# Mutations in a minibinder against a Silvanigrella DUF4440 protein

A proline set in a helix, next to a phenylalanine, marked the site addressed on the DUF4440 domain-containing protein from Silvanigrella. The design studied was a 76-residue minibinder. All structures and outcomes here came from computational models of the complex, and none was measured.

Target sequence: MTENLKLIEHIKGLEERLLQPFVRCSKKELETLLAEEFIEYASSGHIFNKLEIINALLEEVEVHYKLEKFNINKMSEEIILANYVAVKNDKFYSLRTSIWKYINDKWQIIFHQGTNCSR

Starting binder sequence: QSYSISYAEKLRLFSEFLDEVLREAGREPPGGLSEAELEDLMDALMRSPRLRREFFRYLRRRAPRSPDFRERPESQ

Modelled complex:
Amino acid sequence: MTENLKLIEHIKGLEERLLQPFVRCSKKELETLLAEEFIEYASSGHIFNKLEIINALLEEVEVHYKLEKFNINKMSEEIILANYVAVKNDKFYSLRTSIWKYINDKWQIIFHQGTNCSR
Amino acid sequence: QSYSISYAEKLRLFSEFLDEVLREAGREPPGGLSEAELEDLMDALMRSPRLRREFFRYLRRRAPRSPDFRERPESQ
């Protein structure tokens, strides 16, 4: 129970870092969090690999996110499925799914998918 | 309204922003900073909410006009 709560808070913290402006604007921070095999199926319908998503994020000019309804499922000792709602700029809602994998003594995101929704 | 600029252009504009800030503080801007040095300074600036907001405001004033574009990637 206590170990499960620590894992939830840790993975939530990593998701929140990916939403922070200073992380999203930093090549070094992004390379730390994204696995080499990372793939995103974006709500826009585009599919991005690691290099493509880093380049796209580095081109952002100020975006604000809030994270709601965060939960995880422990798929294995080394694989976590996370689901949450993202609120972009206090207005645009989307459903988010991430897969985190424990690689080389750290958690890295290997998959992200967004689906636009109404509140 | 959301828009983007190339990373190279963002770094160039950061260098200009940094020069302005230093001159307003009565200091001579450094010359010859490498791309890596500019990246480190920008990373440090981004950790300050106040300086970050000032830089984003600077970007919005100086970025090329592409206002019809939503943020291209839907990403983390």
């Amino acid at each position: 129970m206590t170990e499960n709560l620590k894992l939830i808070e840790h993975i939530k913290g990593l998701e929140e870092r990916l939403l922070q402006p200073f992380v999203r604007c930093s090549k070094k921070e992004l390379e730390t969090l994204l696995a080499e095999e990372f793939i995103e199926y974006a709500s826009s319908g585009h599919i991005f690999n690691k290099l493509e998503i880093i380049n796209a994020l580095l081109e952002e000019v100020e975006v604000h996110y809030k994270l709601e309804k965060f939960n995880i499922n422990k798929m294995s000792e080394e694989i976590i499925l996370a689901n949450y709602v993202a609120v972009k700029n206090d207005k645009f809602y989307s459903l988010r799914t991430s897969i985190w994998k424990y690689i080389n003594d750290k958690w890295q995101i290997i998959f992200h998918q967004g689906t636009n929704c109404s509140r | 309204q959301s828009y983007s600029i190339s990373y190279a252009e963002k770094l160039r504009l950061f260098s200009e922003f940094l020069d302005e800030v230093l001159r307003e503080a009565g200091r001579e801007p450094p010359g010859g900073l490498s791309e890596a040095e500019l990246e480190d300074l920008m990373d440090a600036l981004m950790r300050s909410p106040r300086l970050r907001r000032e830089f984003f405001r600077y970007l919005r004033r100086r970025a090329p006009r592409s206002p019809d574009f939503r943020e291209r990637p839907e990403s983390q």

At the start, the binder's N-terminal loop and first helix lay along target residues 58–61, with Tyr7 reaching the target's Lys27. Its second and third helices covered the target's Pro21, Phe22 and Cys25, with salt bridges nearby. Each round mutated one binder residue in the parent, the best design up to that point, and was judged against that parent.

## Round 1: Lys10Asn

Lys10Asn ranked far worse. In the binder's first helix, Lys10 had hydrogen-bonded to the backbone of the target's Leu58 and Glu60. Asparagine is uncharged and probably too short to do the same, although the variant could not be placed reliably enough to read its contacts. Lys10 was kept.

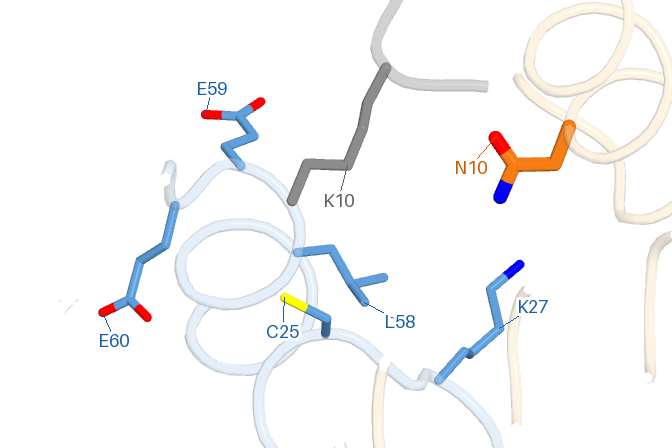
Lys10Asn laid onto the parent's pose near target Leu58 and Glu60, with the old side chain in gray, the new one in orange and target residues in blue. Only one of the repeated predictions is pictured each time, with dashes for its possible hydrogen bonds; the text counts only contacts that most of the models share.

## Round 2: Gln76Leu

Gln76Leu was predicted to boost binding greatly. The binder's C-terminal glutamine had only grazed the target's Arg24. Leucine packed against target Leu18, Ile53 and His112, while its backbone hydrogen-bonded to Arg24 and Glu40. A nonpolar side chain sheltered in this largely hydrophobic pocket plausibly anchored the tail. The pose also shifted: binder Arg72 gained a hydrogen bond to the backbone of target Ala56, and binder Asp43 lost its bond to target Ser26. The variant became the parent.

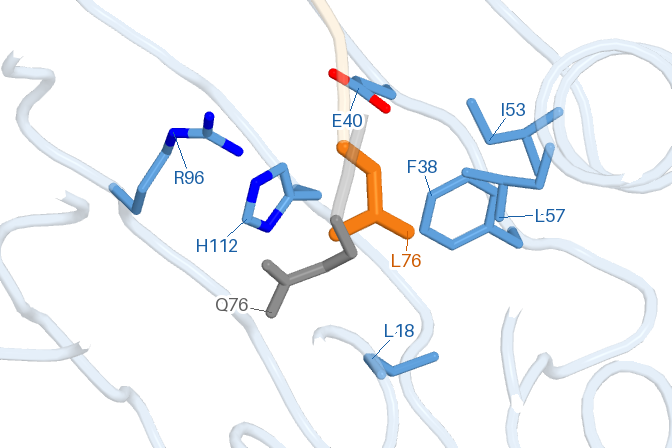
Gln76Leu with target Leu18, Glu40, Ile53 and His112.

## Round 3: Ser75Val

Ser75Val was predicted to be deleterious. Ser75, in the binder's tail, had rested on the target's Phe48. Valine added packing on target Ile53, Ala56 and Leu57 and a backbone hydrogen bond to Arg24. However, binder Arg70 lost its salt bridge to target Glu59, and binder Glu74 its backbone bond to target Ser44. The branched side chain may have fitted only by displacing its neighbors, and it was discarded.

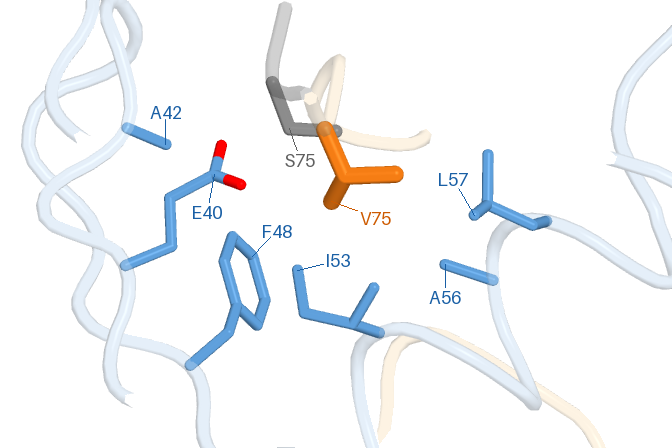
Ser75Val with target Phe48, Ile53, Ala56 and Leu57.

## Round 4: Leu76Asn

The Leu76Asn variant ranked worse. Asparagine hydrogen-bonded to the target's Glu40 and, through its backbone, to Arg24 and Tyr65. It packed on Phe48 and Ile53 but gave up leucine's contacts with Leu18 and His112. Polar bonds apparently could not replace nonpolar packing in this pocket, so Leu76 stayed.

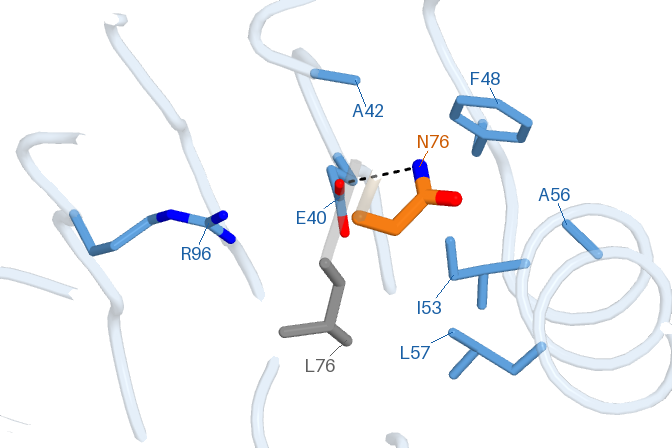
Leu76Asn with target Glu40, Phe48 and Ile53.

## Round 5: Glu74Lys

The charge reversal Glu74Lys was predicted to be neutral. In the binder's tail, Glu74 had formed salt bridges with the target's Lys88 and Arg96. Lysine lost these but kept the backbone hydrogen bond to target Ser44 and packed against that residue. The bridges may have been worth little, or been offset by gains elsewhere, such as binder Asp40 pairing with target Lys28. The parent was unchanged.

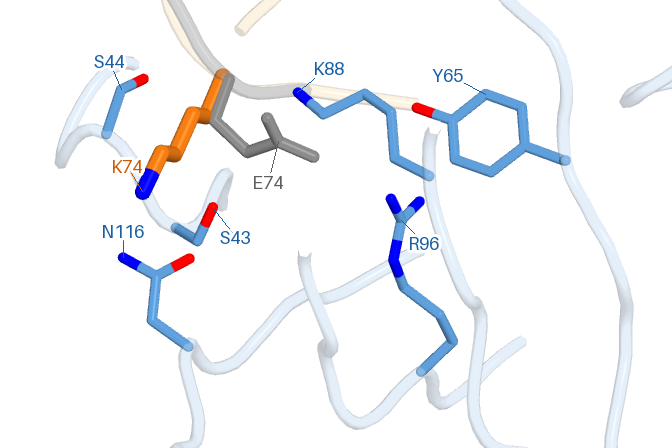
Glu74Lys with target Ser44, Lys88 and Arg96.

## Round 6: Pro73Gln

Pro73Gln was predicted to diminish binding sharply. The binder's proline had packed on the target's His46, whereas glutamine lay on Phe48. The pose shifted, and binder Tyr3 and Ile5 lost their backbone-to-backbone hydrogen bonds with target Val61 and Glu59. Proline restricts the backbone, so it may have held the tail in a shape that let both ends of the binder dock together. It was retained.

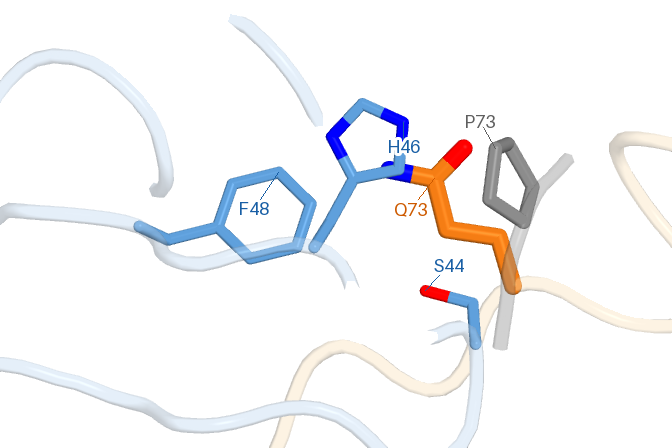
Pro73Gln with target His46 and Phe48.

## Round 7: Phe56Tyr

Phe56Tyr was predicted to be beneficial. Phe56, in the binder's third helix, had packed on the target's Pro21, Cys25 and Glu62. Tyrosine kept Pro21 and Glu62 but left Cys25, and binder Met46 gained contact with Pro21. A more polar ring may suit a position beside a glutamate, but no new hydrogen bond appeared and the contacts did not fully explain the gain. This variant, carrying Leu76 and Tyr56, became the parent.

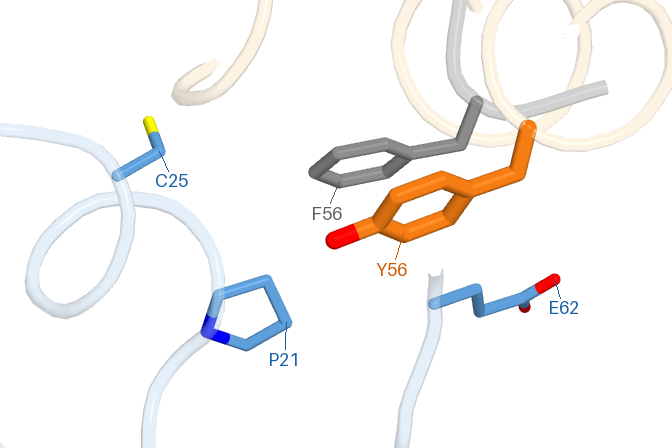
Phe56Tyr with target Pro21, Cys25 and Glu62.

## Round 8: Ser2Thr

Ser2Thr left the ranking about the same. Near the binder's N-terminus, serine had only brushed the target's Lys88. Threonine hydrogen-bonded to it and packed on target Glu60. Such contacts probably count for little in a flexible end, where water competes for polar groups. The mutation was not adopted.

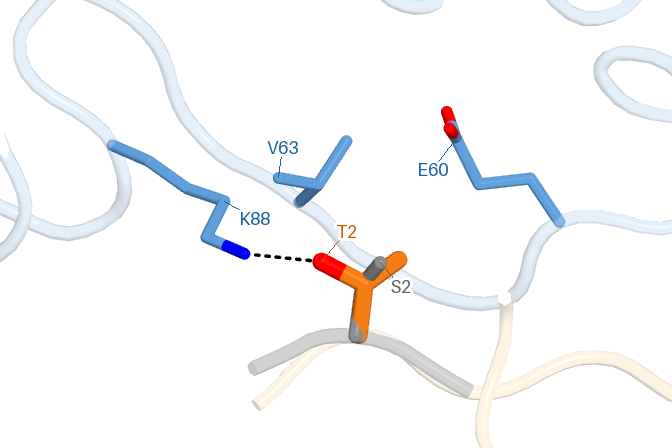
Ser2Thr with target Glu60 and Lys88.

## Round 9: Ser75Val

Ser75Val, now in the Tyr56 parent, ranked far worse. Valine again extended serine's contact with target Phe48 to Ile53, Ala56 and Leu57, and bonded to Arg24 through its backbone. This time binder Met46 and Tyr56 both came off target Pro21, and binder Arg60 lost its salt bridge with target Glu62. In both parents, then, extra local packing came with losses elsewhere, suggesting that valine strained the overall fit. Ser75 remained.

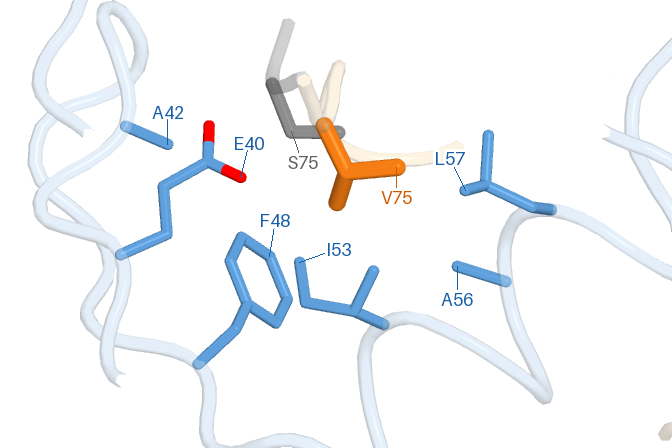
Ser75Val with target Phe48, Ile53, Ala56 and Leu57.

## Round 10: Asp43Glu

No clear effect on binding was predicted for Asp43Glu. In this parent, Asp43 of the binder's second helix packed on and hydrogen-bonded to the target's Ser26, and glutamate did likewise. The longer acid came close to the like charge of target Glu29, and binder Tyr56 left target Pro21, without evident cost. Aspartate was kept.

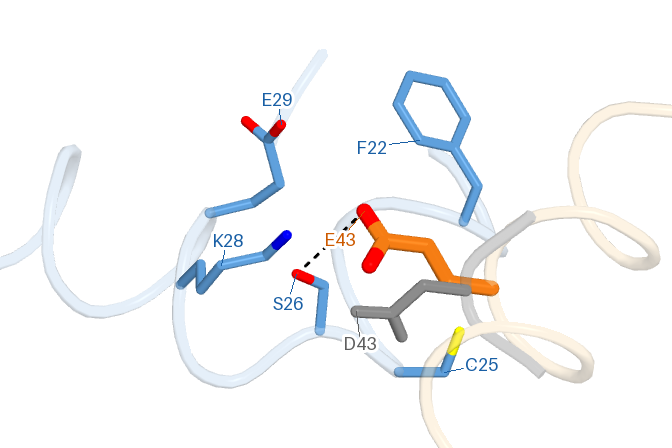
Asp43Glu with target Ser26 and Glu29.

## Round 11: Glu74Asp

Glu74Asp ranked level with the parent. Aspartate preserved the backbone hydrogen bond to the target's Ser44 and the salt bridge with Lys88, and traded packing on Ser44 for a hydrogen bond to Asn116. Glutamate, lysine and aspartate all shared the backbone bond, which may have mattered more than side-chain length or charge. Glu74 stayed.

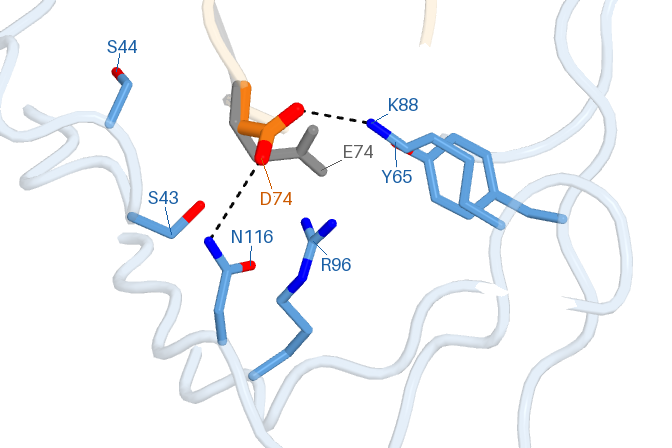
Glu74Asp with target Ser44, Lys88 and Asn116.

## Round 12: Arg72Lys

The predicted effect of Arg72Lys was neutral. Like arginine, lysine in this tail position packed on the target's Ala56 and Glu60, formed a salt bridge with Glu60 and sat near the like charge of Arg24. It lost the hydrogen bond to the Ala56 backbone, which thus seemed dispensable. The parent kept Arg72.

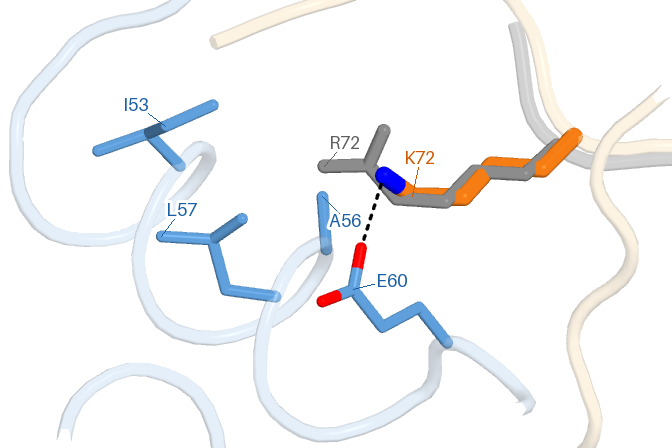
Arg72Lys with target Ala56 and Glu60.

## Round 13: Arg52Gln

Arg52Gln ranked neither better nor worse. Both side chains packed from the binder's third helix onto the target's Pro21, although binder Met46 lost its own contact there. Arginine had made no salt bridge, so its hydrocarbon stem was probably the useful part, and glutamine offered something similar. The mutation was not carried forward.

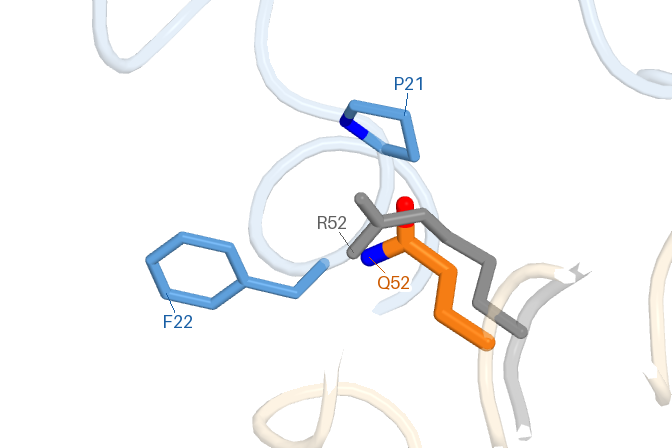
Arg52Gln with target Pro21 and Phe22.

## Round 14: Tyr7Trp

Tyr7Trp was predicted to be strongly deleterious. From the binder's first helix, tyrosine had packed on both Lys27 and Leu58 of the target. Tryptophan kept only Leu58, and binder Met46 came off target Pro21. The larger ring system probably could not occupy the same space along the lysine side chain. Tyr7 was retained.

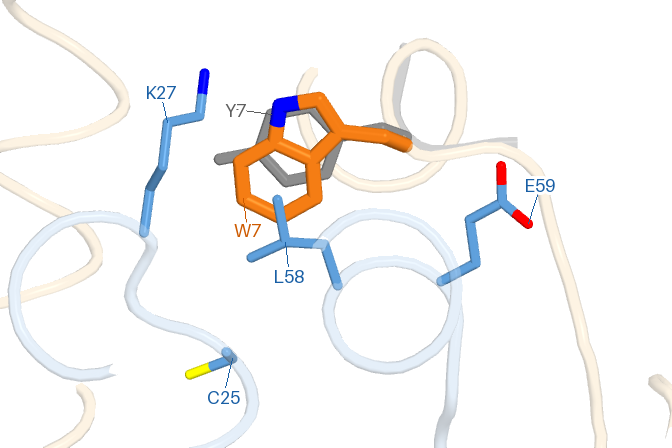
Tyr7Trp with target Lys27 and Leu58.

## Round 15: Leu76Ile

Leu76Ile made little difference to predicted binding. Isoleucine kept leucine's backbone hydrogen bonds to the target's Arg24 and Glu40 and its packing on Ile53 and His112, and also touched Glu40 and Leu57. Given the poorer results with glutamine and asparagine, nonpolar character seemed to matter more than the position of the branch. Leucine stayed in the parent.

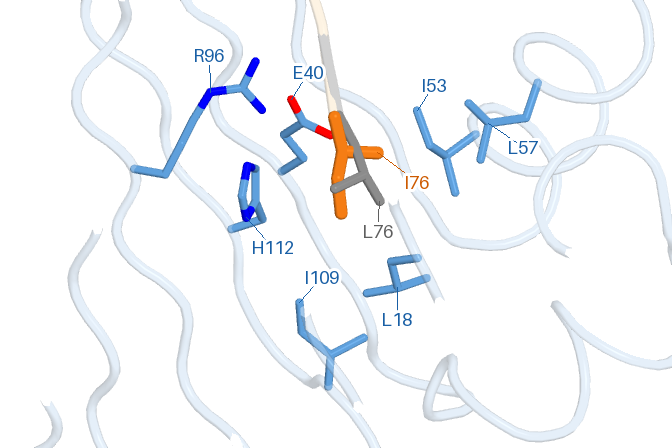
Leu76Ile with target Glu40, Ile53, Leu57 and His112.

## Round 16: Tyr56Trp

Tyr56Trp ranked about the same as the parent. Tryptophan preserved tyrosine's packing on the target's Pro21 and Glu62 and extended to His64. This binder position evidently had room for a larger ring, and both residues carry a polar group that phenylalanine lacks. The added reach brought no clear benefit, and Tyr56 was kept.

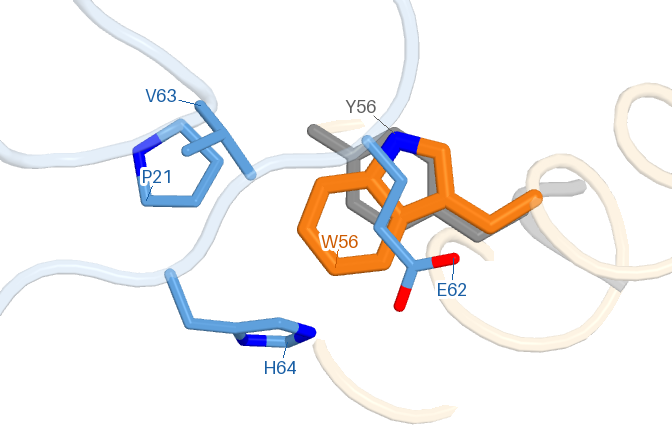
Tyr56Trp with target Pro21, Glu62 and His64.

## Round 17: Gln1Tyr

Gln1Tyr was predicted to diminish binding. The backbone of the binder's first residue had hydrogen-bonded to the target's Asn89. Tyrosine lost this bond and only skimmed target Lys88, Asn89 and Phe92, while binder Glu74 stopped packing on target Ser44. The ring apparently found nothing to replace the polar contact, and it was discarded.

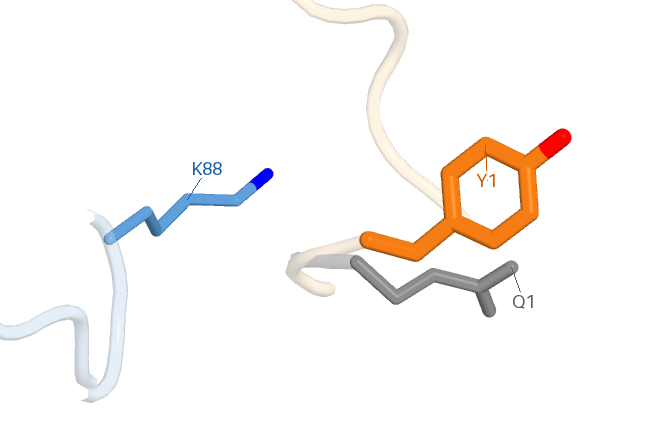
Gln1Tyr with target Lys88.

## Round 18: Gln1Glu

Gln1Glu was predicted to be neutral. Glutamate also gave up the backbone hydrogen bond to the target's Asn89, but it formed a salt bridge with target Lys88. One polar contact seemed to substitute for another, which tyrosine had not achieved. The parent was left as it stood.

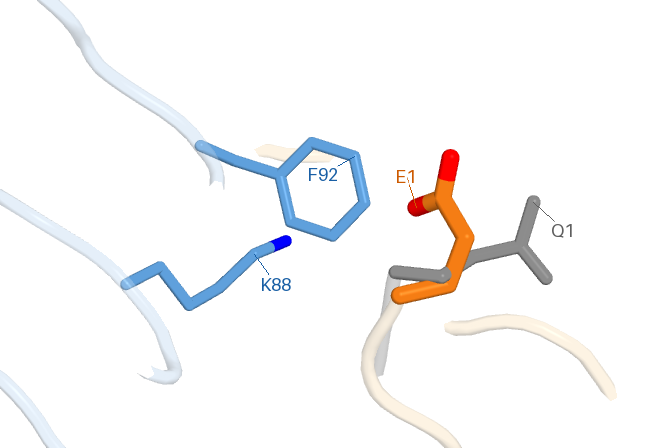
Gln1Glu with target Lys88 and Phe92.

## The final design

The best design overall was the parent from round 7, carrying Gln76Leu and Phe56Tyr. It ranked far better than the starting design, and its interface was predicted with confidence.

Final binder sequence: QSYSISYAEKLRLFSEFLDEVLREAGREPPGGLSEAELEDLMDALMRSPRLRREFYRYLRRRAPRSPDFRERPESL

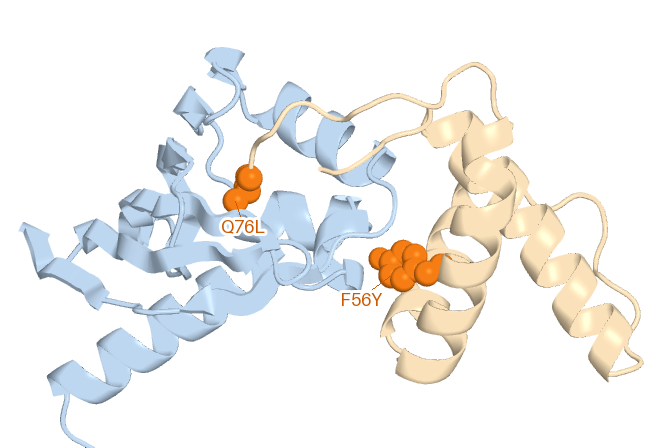
The final complex, with the target in pale blue, the binder in pale orange and the side chains that differ from the start as orange spheres.

## What this target wants from a binder

The predictions favored an aliphatic residue, leucine or isoleucine, at binder position 76, packed against target Ile53 and His112 with its backbone bonded to Arg24 and Glu40. Leading up to it, they favored proline at 73 on target His46 and serine at 75 on target Phe48.

At the other end of the binder, the models favored Tyr7 against target Lys27 and Leu58, and the long, positive Lys10 reaching the backbone of target Leu58 and Glu60. Binder Tyr3 and Ile5 paired backbone to backbone with target Val61 and Glu59 alongside. Over target Pro21 and Glu62, the preferred residue at binder position 56 was an aromatic with a polar group, tyrosine or tryptophan. Binder positions 1, 2, 43, 52, 72 and 74 accepted the polar or charged alternatives tried, without a clear predicted gain.

The predictions argued against a polar amide at 76, valine at 75, glutamine at 73, asparagine at 10, tryptophan at 7 and tyrosine at 1. Added contacts at a mutated residue were not enough in themselves, particularly when the rest of the binder lost its fit.